The target was a protein containing a HicB-like antitoxin domain, from a family associated with bacterial toxin-antitoxin systems. Its binding site combined a strand surface rich in aromatic and hydroxyl groups, a helix bearing both hydrophobic and acidic side chains, and a further helix running into a loop.

Target sequence, possibly one domain of the full protein: MDVFYPVVVTKEDGTYYGCIVDFDKFEDGEINYYATFGDSMEEAVSNLRETLGLHLADFLDVRKKFPEPSKVEDVKLKENQYLYILSVDPVYEVAKVTNALKKKTLTIPVWLDILAQEKNLNFSQILQKALKKELGIE

The binder was a 68-residue miniprotein with two helices, starting as: SEEAARLEKEIEEYAAEIEELEKQIEENQNKLPEEPGNTEIPFKMVNLKKRLMRVKVKNFKKKNELAR

A model of the two together, with the target as the first chain:
């Protein structure tokens, strides 16, 4: 289910700039533009994951096949560049960047429903907060 | 010094663009539950988020140029 893409992190002056080889015009260590950045390797890689999701969403929107990932051995690096392989579930990442919503049909006790409606509670927001807490996502 | 003033103006312009893009993303985010059949909103947000990241990179690089 996961797709795998090589990414390059370039360290310049204490900043970590990110580029996704197959999406951000990376050619033999040359980068036409950086897709993202971070103050640490971890932050840059995390932002690259979101950036990859945005690219994949564009391809799904126009019903294109995803680009074939470059082979790791074919990615040439300069001295200040580091290679990572991002493994992502495209369904999850695209849903995350599009804030895709899914309708859920649930039942709750009538007395609870009456009280919640009297206070104008947002069932969806409360459910989402509770789910994030149970998943440890916060 | 003329160069520094130019960089500062570019940084201010990027900062304004960032604020505008963030506002548009939030506005579209708030529309999602109100317009559940509107399939254009998710992809508009994708486009806005890509533009936002690009401007943030440009702004940060210009700030680094000024600091030198």
């Amino acid at each position: 289910m996961d797709v795998f893409y090589p990414v390059v992190v370039t360290k310049e002056d204490g900043t970590y700039y990110g580029c996704i080889v197959d999406f951000d015009k990376f050619e033999d260590g040359e980068i036409n533009y950086y897709a993202t950045f971070g103050d640490s390797m971890e932050e840059a890689v995390s932002n690259l994951r979101e950036t990859l999701g945005l690219h994949l969403a564009d391809f799904l929107d126009v019903r294109k096949k995803f680009p074939e990932p470059s082979k790791v051995e074919d990615v040439k690096l300069k001295e200040n560049q580091y290679l990572y392989i991002l493994s992502v579930d495209p369904v999850y990442e695209v849903a995350k960047v599009t804030n895709a919503l899914k309708k859920k049909t649930l039942t709750i006790p009538v007395w609870l429903d009456i009280l919640a409606q009297e206070k104008n509670l947002n069932f969806s927001q409360i459910l989402q907060k509770a789910l994030k807490k149970e998943l440890g996502i916060e | 010094s003329e160069e520094a003033a130019r960089l500062e103006k570019e940084i201010e312009e990027y900062a304004a663009e960032i604020e505008e893009l963030e506002k548009q993303i939030e506005e579209n985010q708030n529309k999602l539950p109100e317009e559940p059949g509107n399939t254009e909103i998710p992809f508009k947000m994708v486009n806005l988020k890509k533009r936002l990241m690009r401007v943030k990179v440009k702004n940060f690089k210009k700030k680094n140029e000024l600091a030198r």

Helix 2 supplied most of the initial interface. Binder V46, K49 and K50 gathered around target L54, while M53, V57, F60 and K61 lay along the target's strands. From helix 1, binder Q29 and L32 met target N99. All structures and binding effects described here were computed, and none was tested experimentally.

The A5E+N38L mutant ranked worse than the starting design, which remained the running best. Neither binder A5, in helix 1, nor N38, in a loop, had made a stable contact with the target. The mutant could not be placed reliably, and the contacts did not explain why.

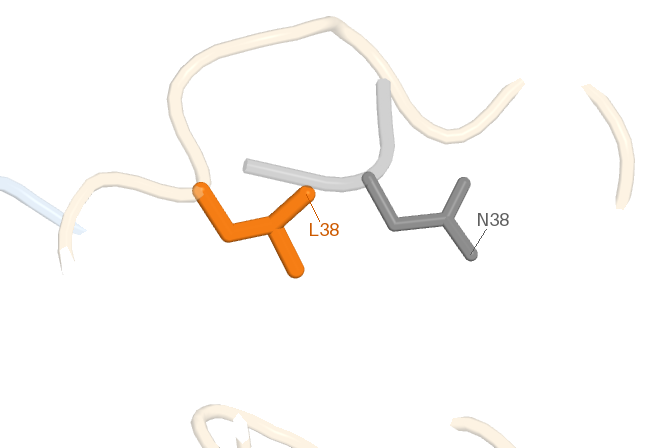
N38L is overlaid on the earlier design's pose, with the old side chain gray and the new one orange; target residues, blue in other close-ups, are too distant to appear. Throughout, dashed lines are the polar contacts of just the one model drawn; the discussion ignores those that don't recur across predictions.

F43M+K61L+N64K outperformed the start in silico and became the running best. Binder M43 rested against target D61, as the phenylalanine had. L61 gave up a salt bridge to target E12 but stayed against target Y17, while K64 formed a hydrogen bond to that tyrosine, which N64 had only grazed. Tyrosine can accommodate both a hydrophobic neighbour and a polar partner, although no single substitution could be credited.

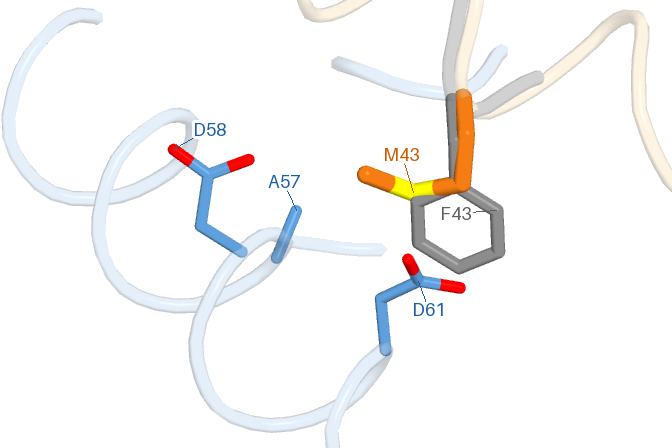
F43M is shown with target A57, D58 and D61.

V46L was strongly disfavored by the calculation. Binder V46 had nestled among target L54, A57 and T98, and with leucine no dependable complex emerged. Both residues are hydrophobic, but leucine reaches farther and branches differently, so shape probably mattered here.

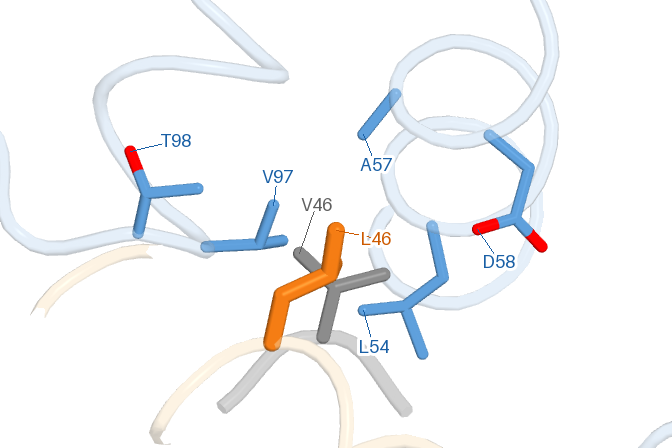
V46L is shown among target L54, A57, D58, V97 and T98.

K49M ranked far worse than the running best. Binder K49 had done two jobs, lying against target L54 and donating a hydrogen bond to the backbone of target V97. Methionine offers a similarly long chain but no donor, which may explain why the mutant's placement was uncertain.

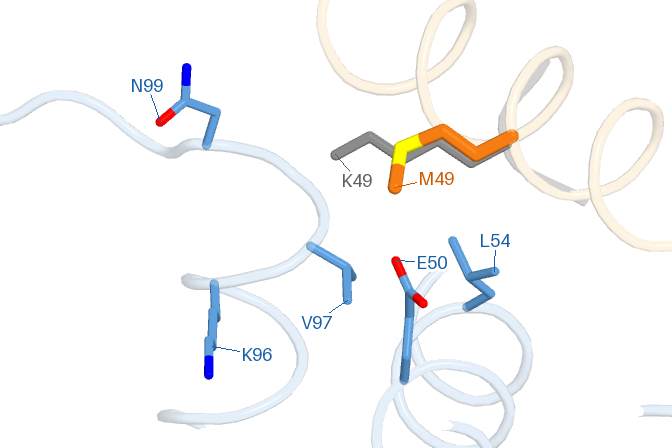
K49M is shown near target E50, L54, V97 and N99.

K49A, too, was expected to hurt binding greatly. No reliable arrangement was found for this mutant. A methyl group can supply neither lysine's reach toward target L54 nor its bond to target V97, so both roles were presumably lost.

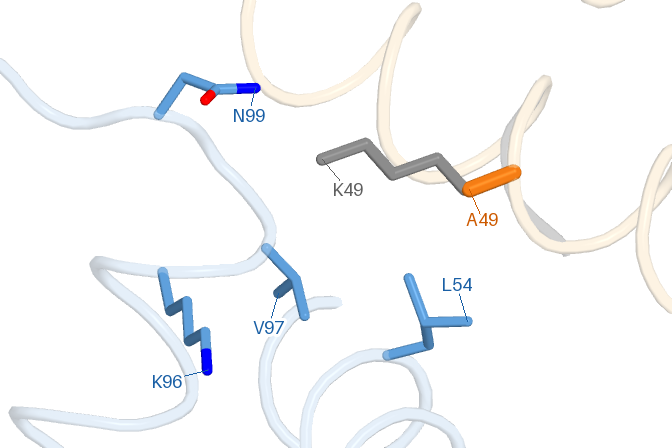
K49A is shown with target L54, K96, V97 and N99.

With F60Q the modelled interface improved, and the substitution was carried forward. Binder Q60 kept the phenylalanine's packing against target Y17 and F37 and added a hydrogen bond to target T15. Nearby, binder K64 switched its hydrogen bonding from target Y17 to T15 and the D13 backbone, and binder R68 formed a salt bridge with D13. Glutamine seemed to suit a patch where aromatic rings sit beside a hydroxyl group.

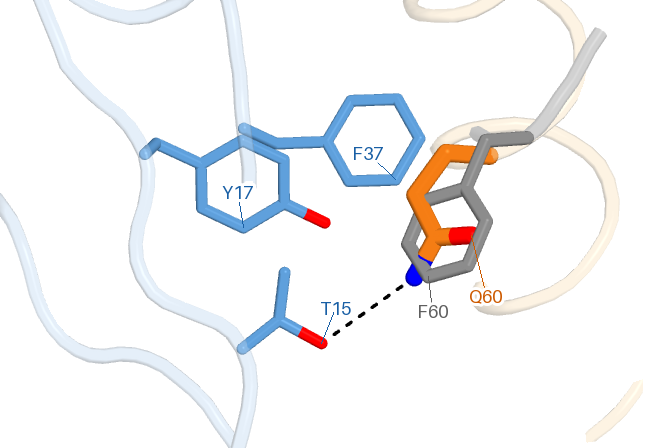
F60Q is shown against target T15, Y17 and F37.

K64N left the ranking essentially unchanged and was not adopted. Binder N64 lost the bond to the target D13 backbone but still touched that residue, and it hydrogen-bonded to target T15 and Y17. One polar network apparently stood in for another, with no need for a positive charge.

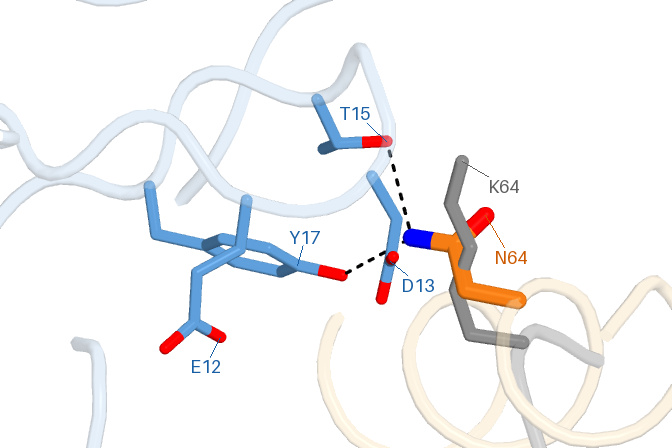
K64N is shown with target E12, D13, T15 and Y17.

M53F+Q60F+L61S underperformed in silico. Binder F53 extended beyond the methionine's partner, target T36, to reach N47, E50, T51 and L54. However, binder F60 lost the hydrogen bond to target T15, and S61 let go of target Y17 and Y34. Undoing the favorable F60Q probably contributed, and the value of the larger side chain at 53 remained unresolved.

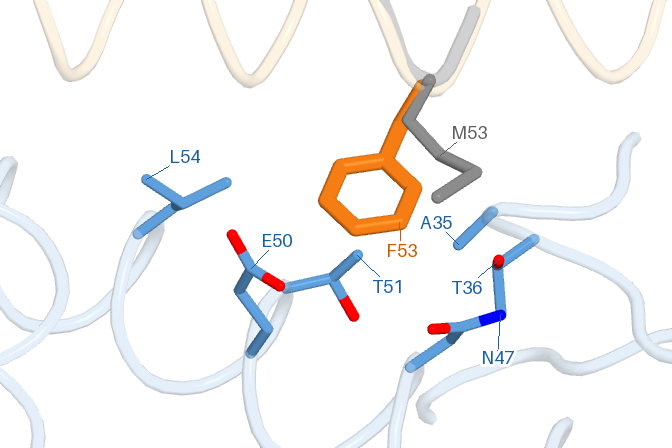
M53F is shown among target T36, N47, E50, T51 and L54.

The modelled interface deteriorated sharply with Q29D+M43L+K49Q. Binder D29 no longer met target N99, and L43 left target D61, only brushing the target's L60 and V97. Binder Q49 stayed against target L54 but lacked the bond to the V97 backbone, and neighbouring contacts with target T98 and N99 disappeared. This fitted a special role for lysine at 49, although the other substitutions may have shared the blame.

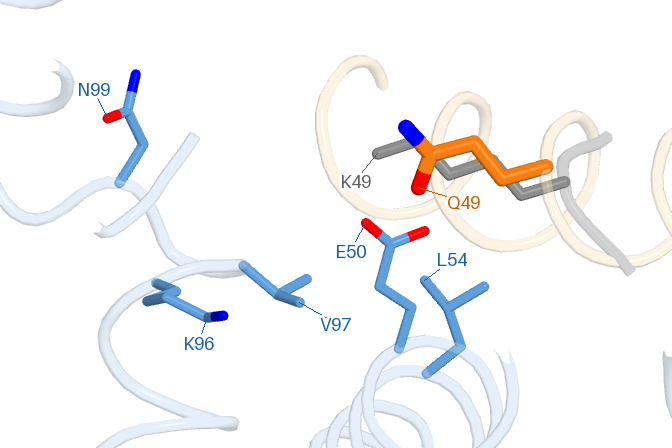
K49Q is shown near target E50, L54, V97 and N99.

K50G+V57M+K64D ranked far worse and could not be positioned with confidence. Glycine removed the binder side chain that had touched target L54 and paired with target D58, and it also tends to destabilize helices. Methionine replaced a compact valine on target Y34, T36 and F37, while aspartate put a negative charge where binder K64 had met the acidic target D13. Any of these could have been costly.

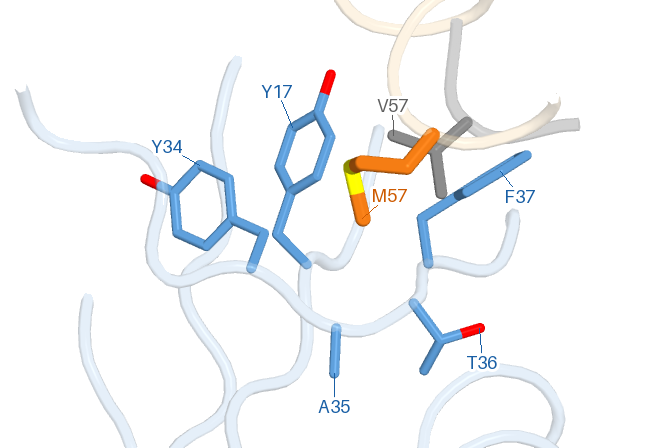
V57M is shown with target Y17, Y34, T36 and F37.

P42S+Q60K came out about level with the running best, which was retained. Binder S42 touched target T98 as proline had. K60 lay against target T15, Y17 and F37 without glutamine's hydrogen bond, while binder K64 exchanged its hydrogen bonds for a salt bridge to target E12. A long side chain with a polar tip may therefore have mattered more at 60 than one particular bond.

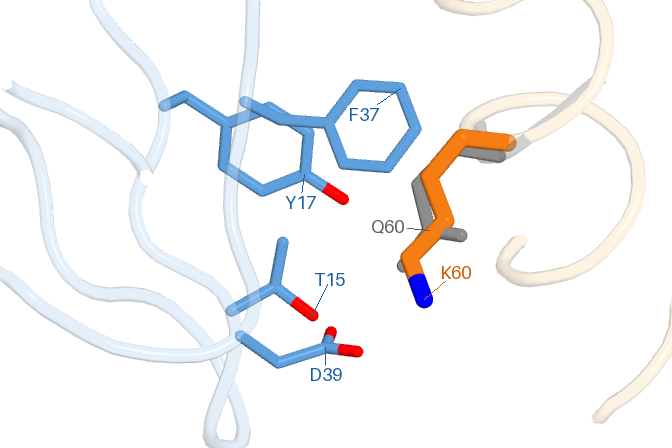
Q60K is shown with target T15, Y17, F37 and D39.

The calculation disfavored L32Q+Q60N+K64L. Binder Q32 lost leucine's contact with target N99, as did the unchanged Q29. The shorter N60 hydrogen-bonded to target Y17 instead of T15, and L64 touched target D13 without lysine's hydrogen bonds. New packing near the start of binder helix 2 evidently did not compensate.

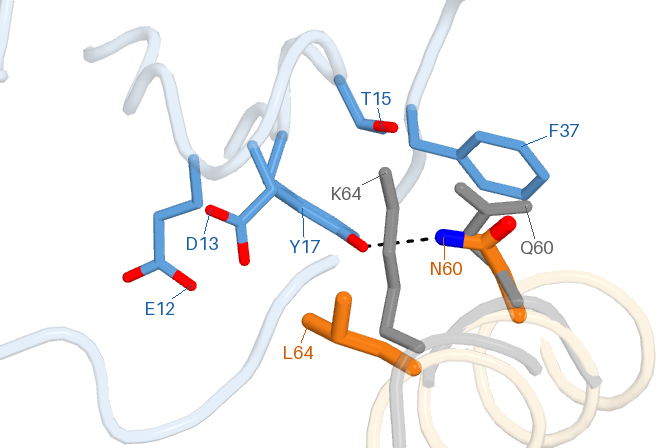
Q60N and K64L are shown with target D13, T15, Y17 and F37.

M45H+K56W was expected to hurt binding. Binder H45 kept contact with target T98, left N99 and hydrogen-bonded to the V97 backbone. Binder K49 lost its own bond to that backbone and paired with target E50, suggesting that histidine had displaced it. W56 covered target F37 and N47, where lysine had scarcely reached F37, but binder Q60 lost its bond to target T15. The new contacts thus came with the loss of established ones.

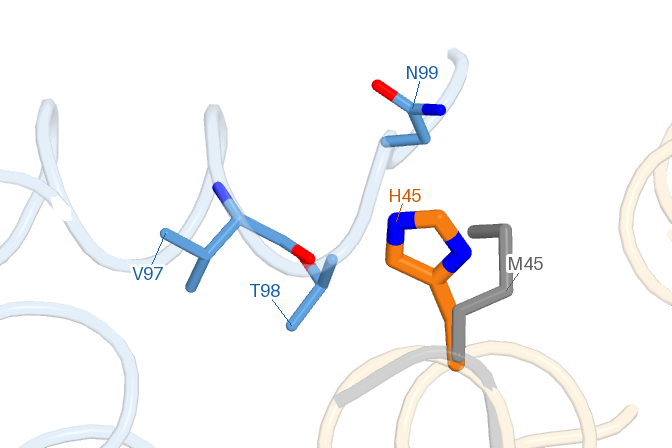
M45H is shown beside target V97, T98 and N99.

K49I+Q60M underperformed by a wide margin in silico. Binder I49 packed against target L54 and V97, and M60 against target Y17 and F37, but neither side chain could make its predecessor's hydrogen bond. Binder Q29 and L32 also lost target N99. As with K49M, hydrophobic character alone appeared insufficient at 49.

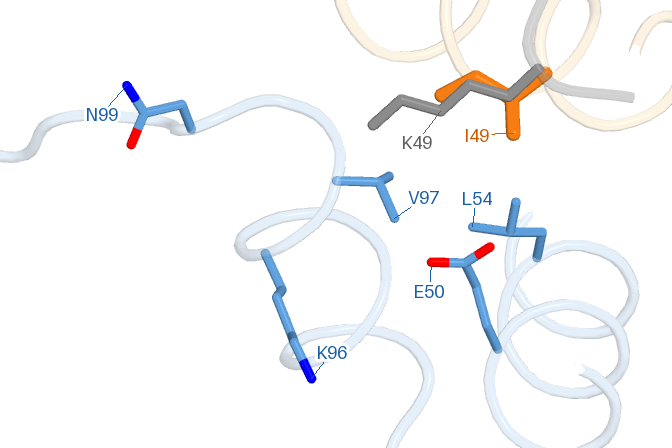
K49I is shown near target E50, L54, V97 and N99.

K56M made no appreciable difference to the ranking and was not kept. Both lysine and methionine merely skimmed target F37, so this binder position probably had little to lose.

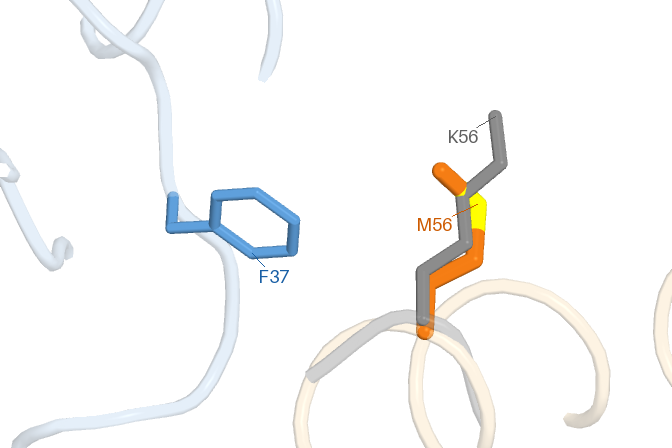
K56M is shown beside target F37.

P33E+M45I was favored by the calculation and became the running best. Binder P33 had hardly touched target L101, whereas E33 hydrogen-bonded to target Q125. I45 kept target N99 but released T98, which binder V46 now contacted. Binder K49 gained a hydrogen bond to target N99, and M43 reached target A57. The benefit could have come from the new polar contact, from a better fit around position 45, or from both.

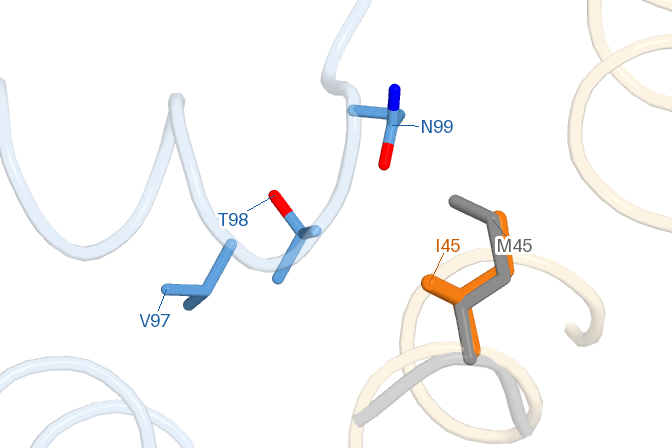
M45I is shown beside target V97, T98 and N99.

N38E+V46I ranked worse than this new running best. Binder position 38 had no lasting target contact in either form. I46 kept target L54 but traded A57, V97 and T98 for V94, and binder L32, P42 and M43 each lost packing. Together with V46L, this suggested a space best fitted by valine, though an effect of N38E could not be excluded.

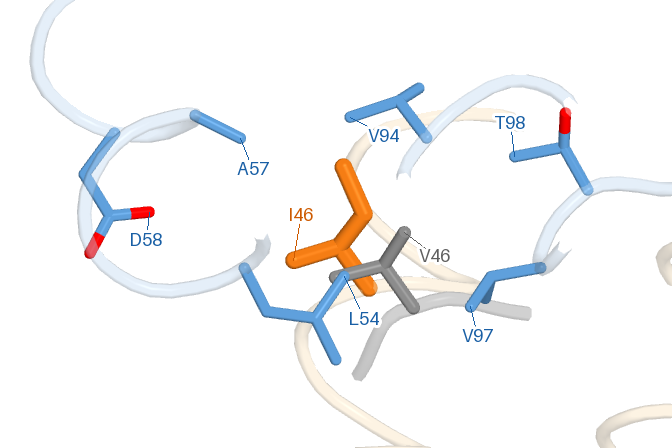
V46I is shown among target L54, A57, V94, V97 and T98.

With E33A+P42S+L61R the modelled interface deteriorated. Binder A33 lost the hydrogen bond to target Q125, and I45 lost target N99, while S42 still touched target T98. R61 preserved the packing against target Y17 and Y34 and added a salt bridge to target E12. The losses at binder positions 33 and 45 offered a plausible explanation, but no substitution was tested alone.

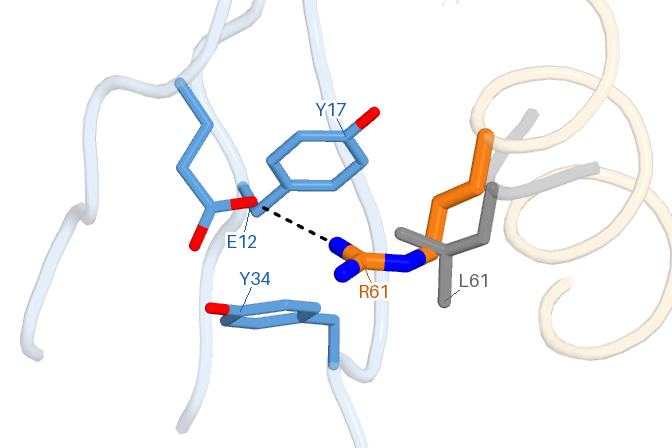
L61R is shown with target E12, Y17 and Y34.

The best design overall carried P33E+F43M+M45I+F60Q+K61L+N64K. It ranked far better than the start, and its interface was predicted with confidence.

Its sequence was: SEEAARLEKEIEEYAAEIEELEKQIEENQNKLEEEPGNTEIPMKIVNLKKRLMRVKVKNQLKKKELAR

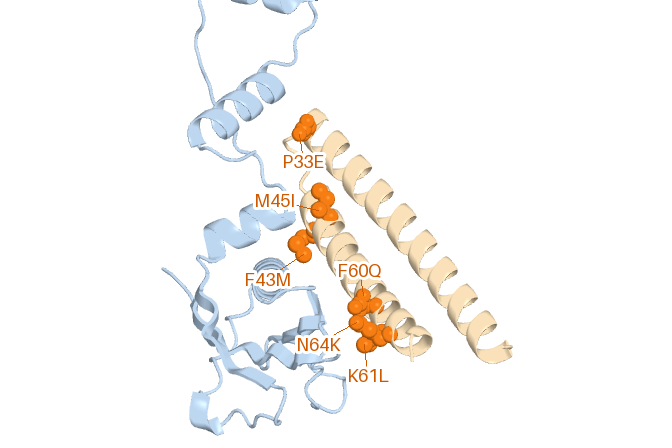
The final complex is shown with the target pale blue, the binder pale orange and the side chains that differ from the start as orange spheres.

The predictions favored a binder anchored around target L54 and V97 to N99. The clearest preferences were a compact valine at binder position 46 and a lysine at 49, able both to pack and to hydrogen-bond to the target backbone. Along the strands, they favored glutamine over phenylalanine at 60, with lysine apparently tolerated, and accepted either lysine or asparagine as a hydrogen-bond donor at 64.

Combined substitutions gave more tentative support to binder K50 opposite target D58, E33 opposite target Q125, L32 and I45 against target N99, and V57 and L61 on the aromatic patch. The calculations argued against enlarging position 46 or replacing K49 and, less firmly, against a competing hydrogen-bonding group at 45 or extra aromatic bulk when existing hydrogen bonds were lost along with it.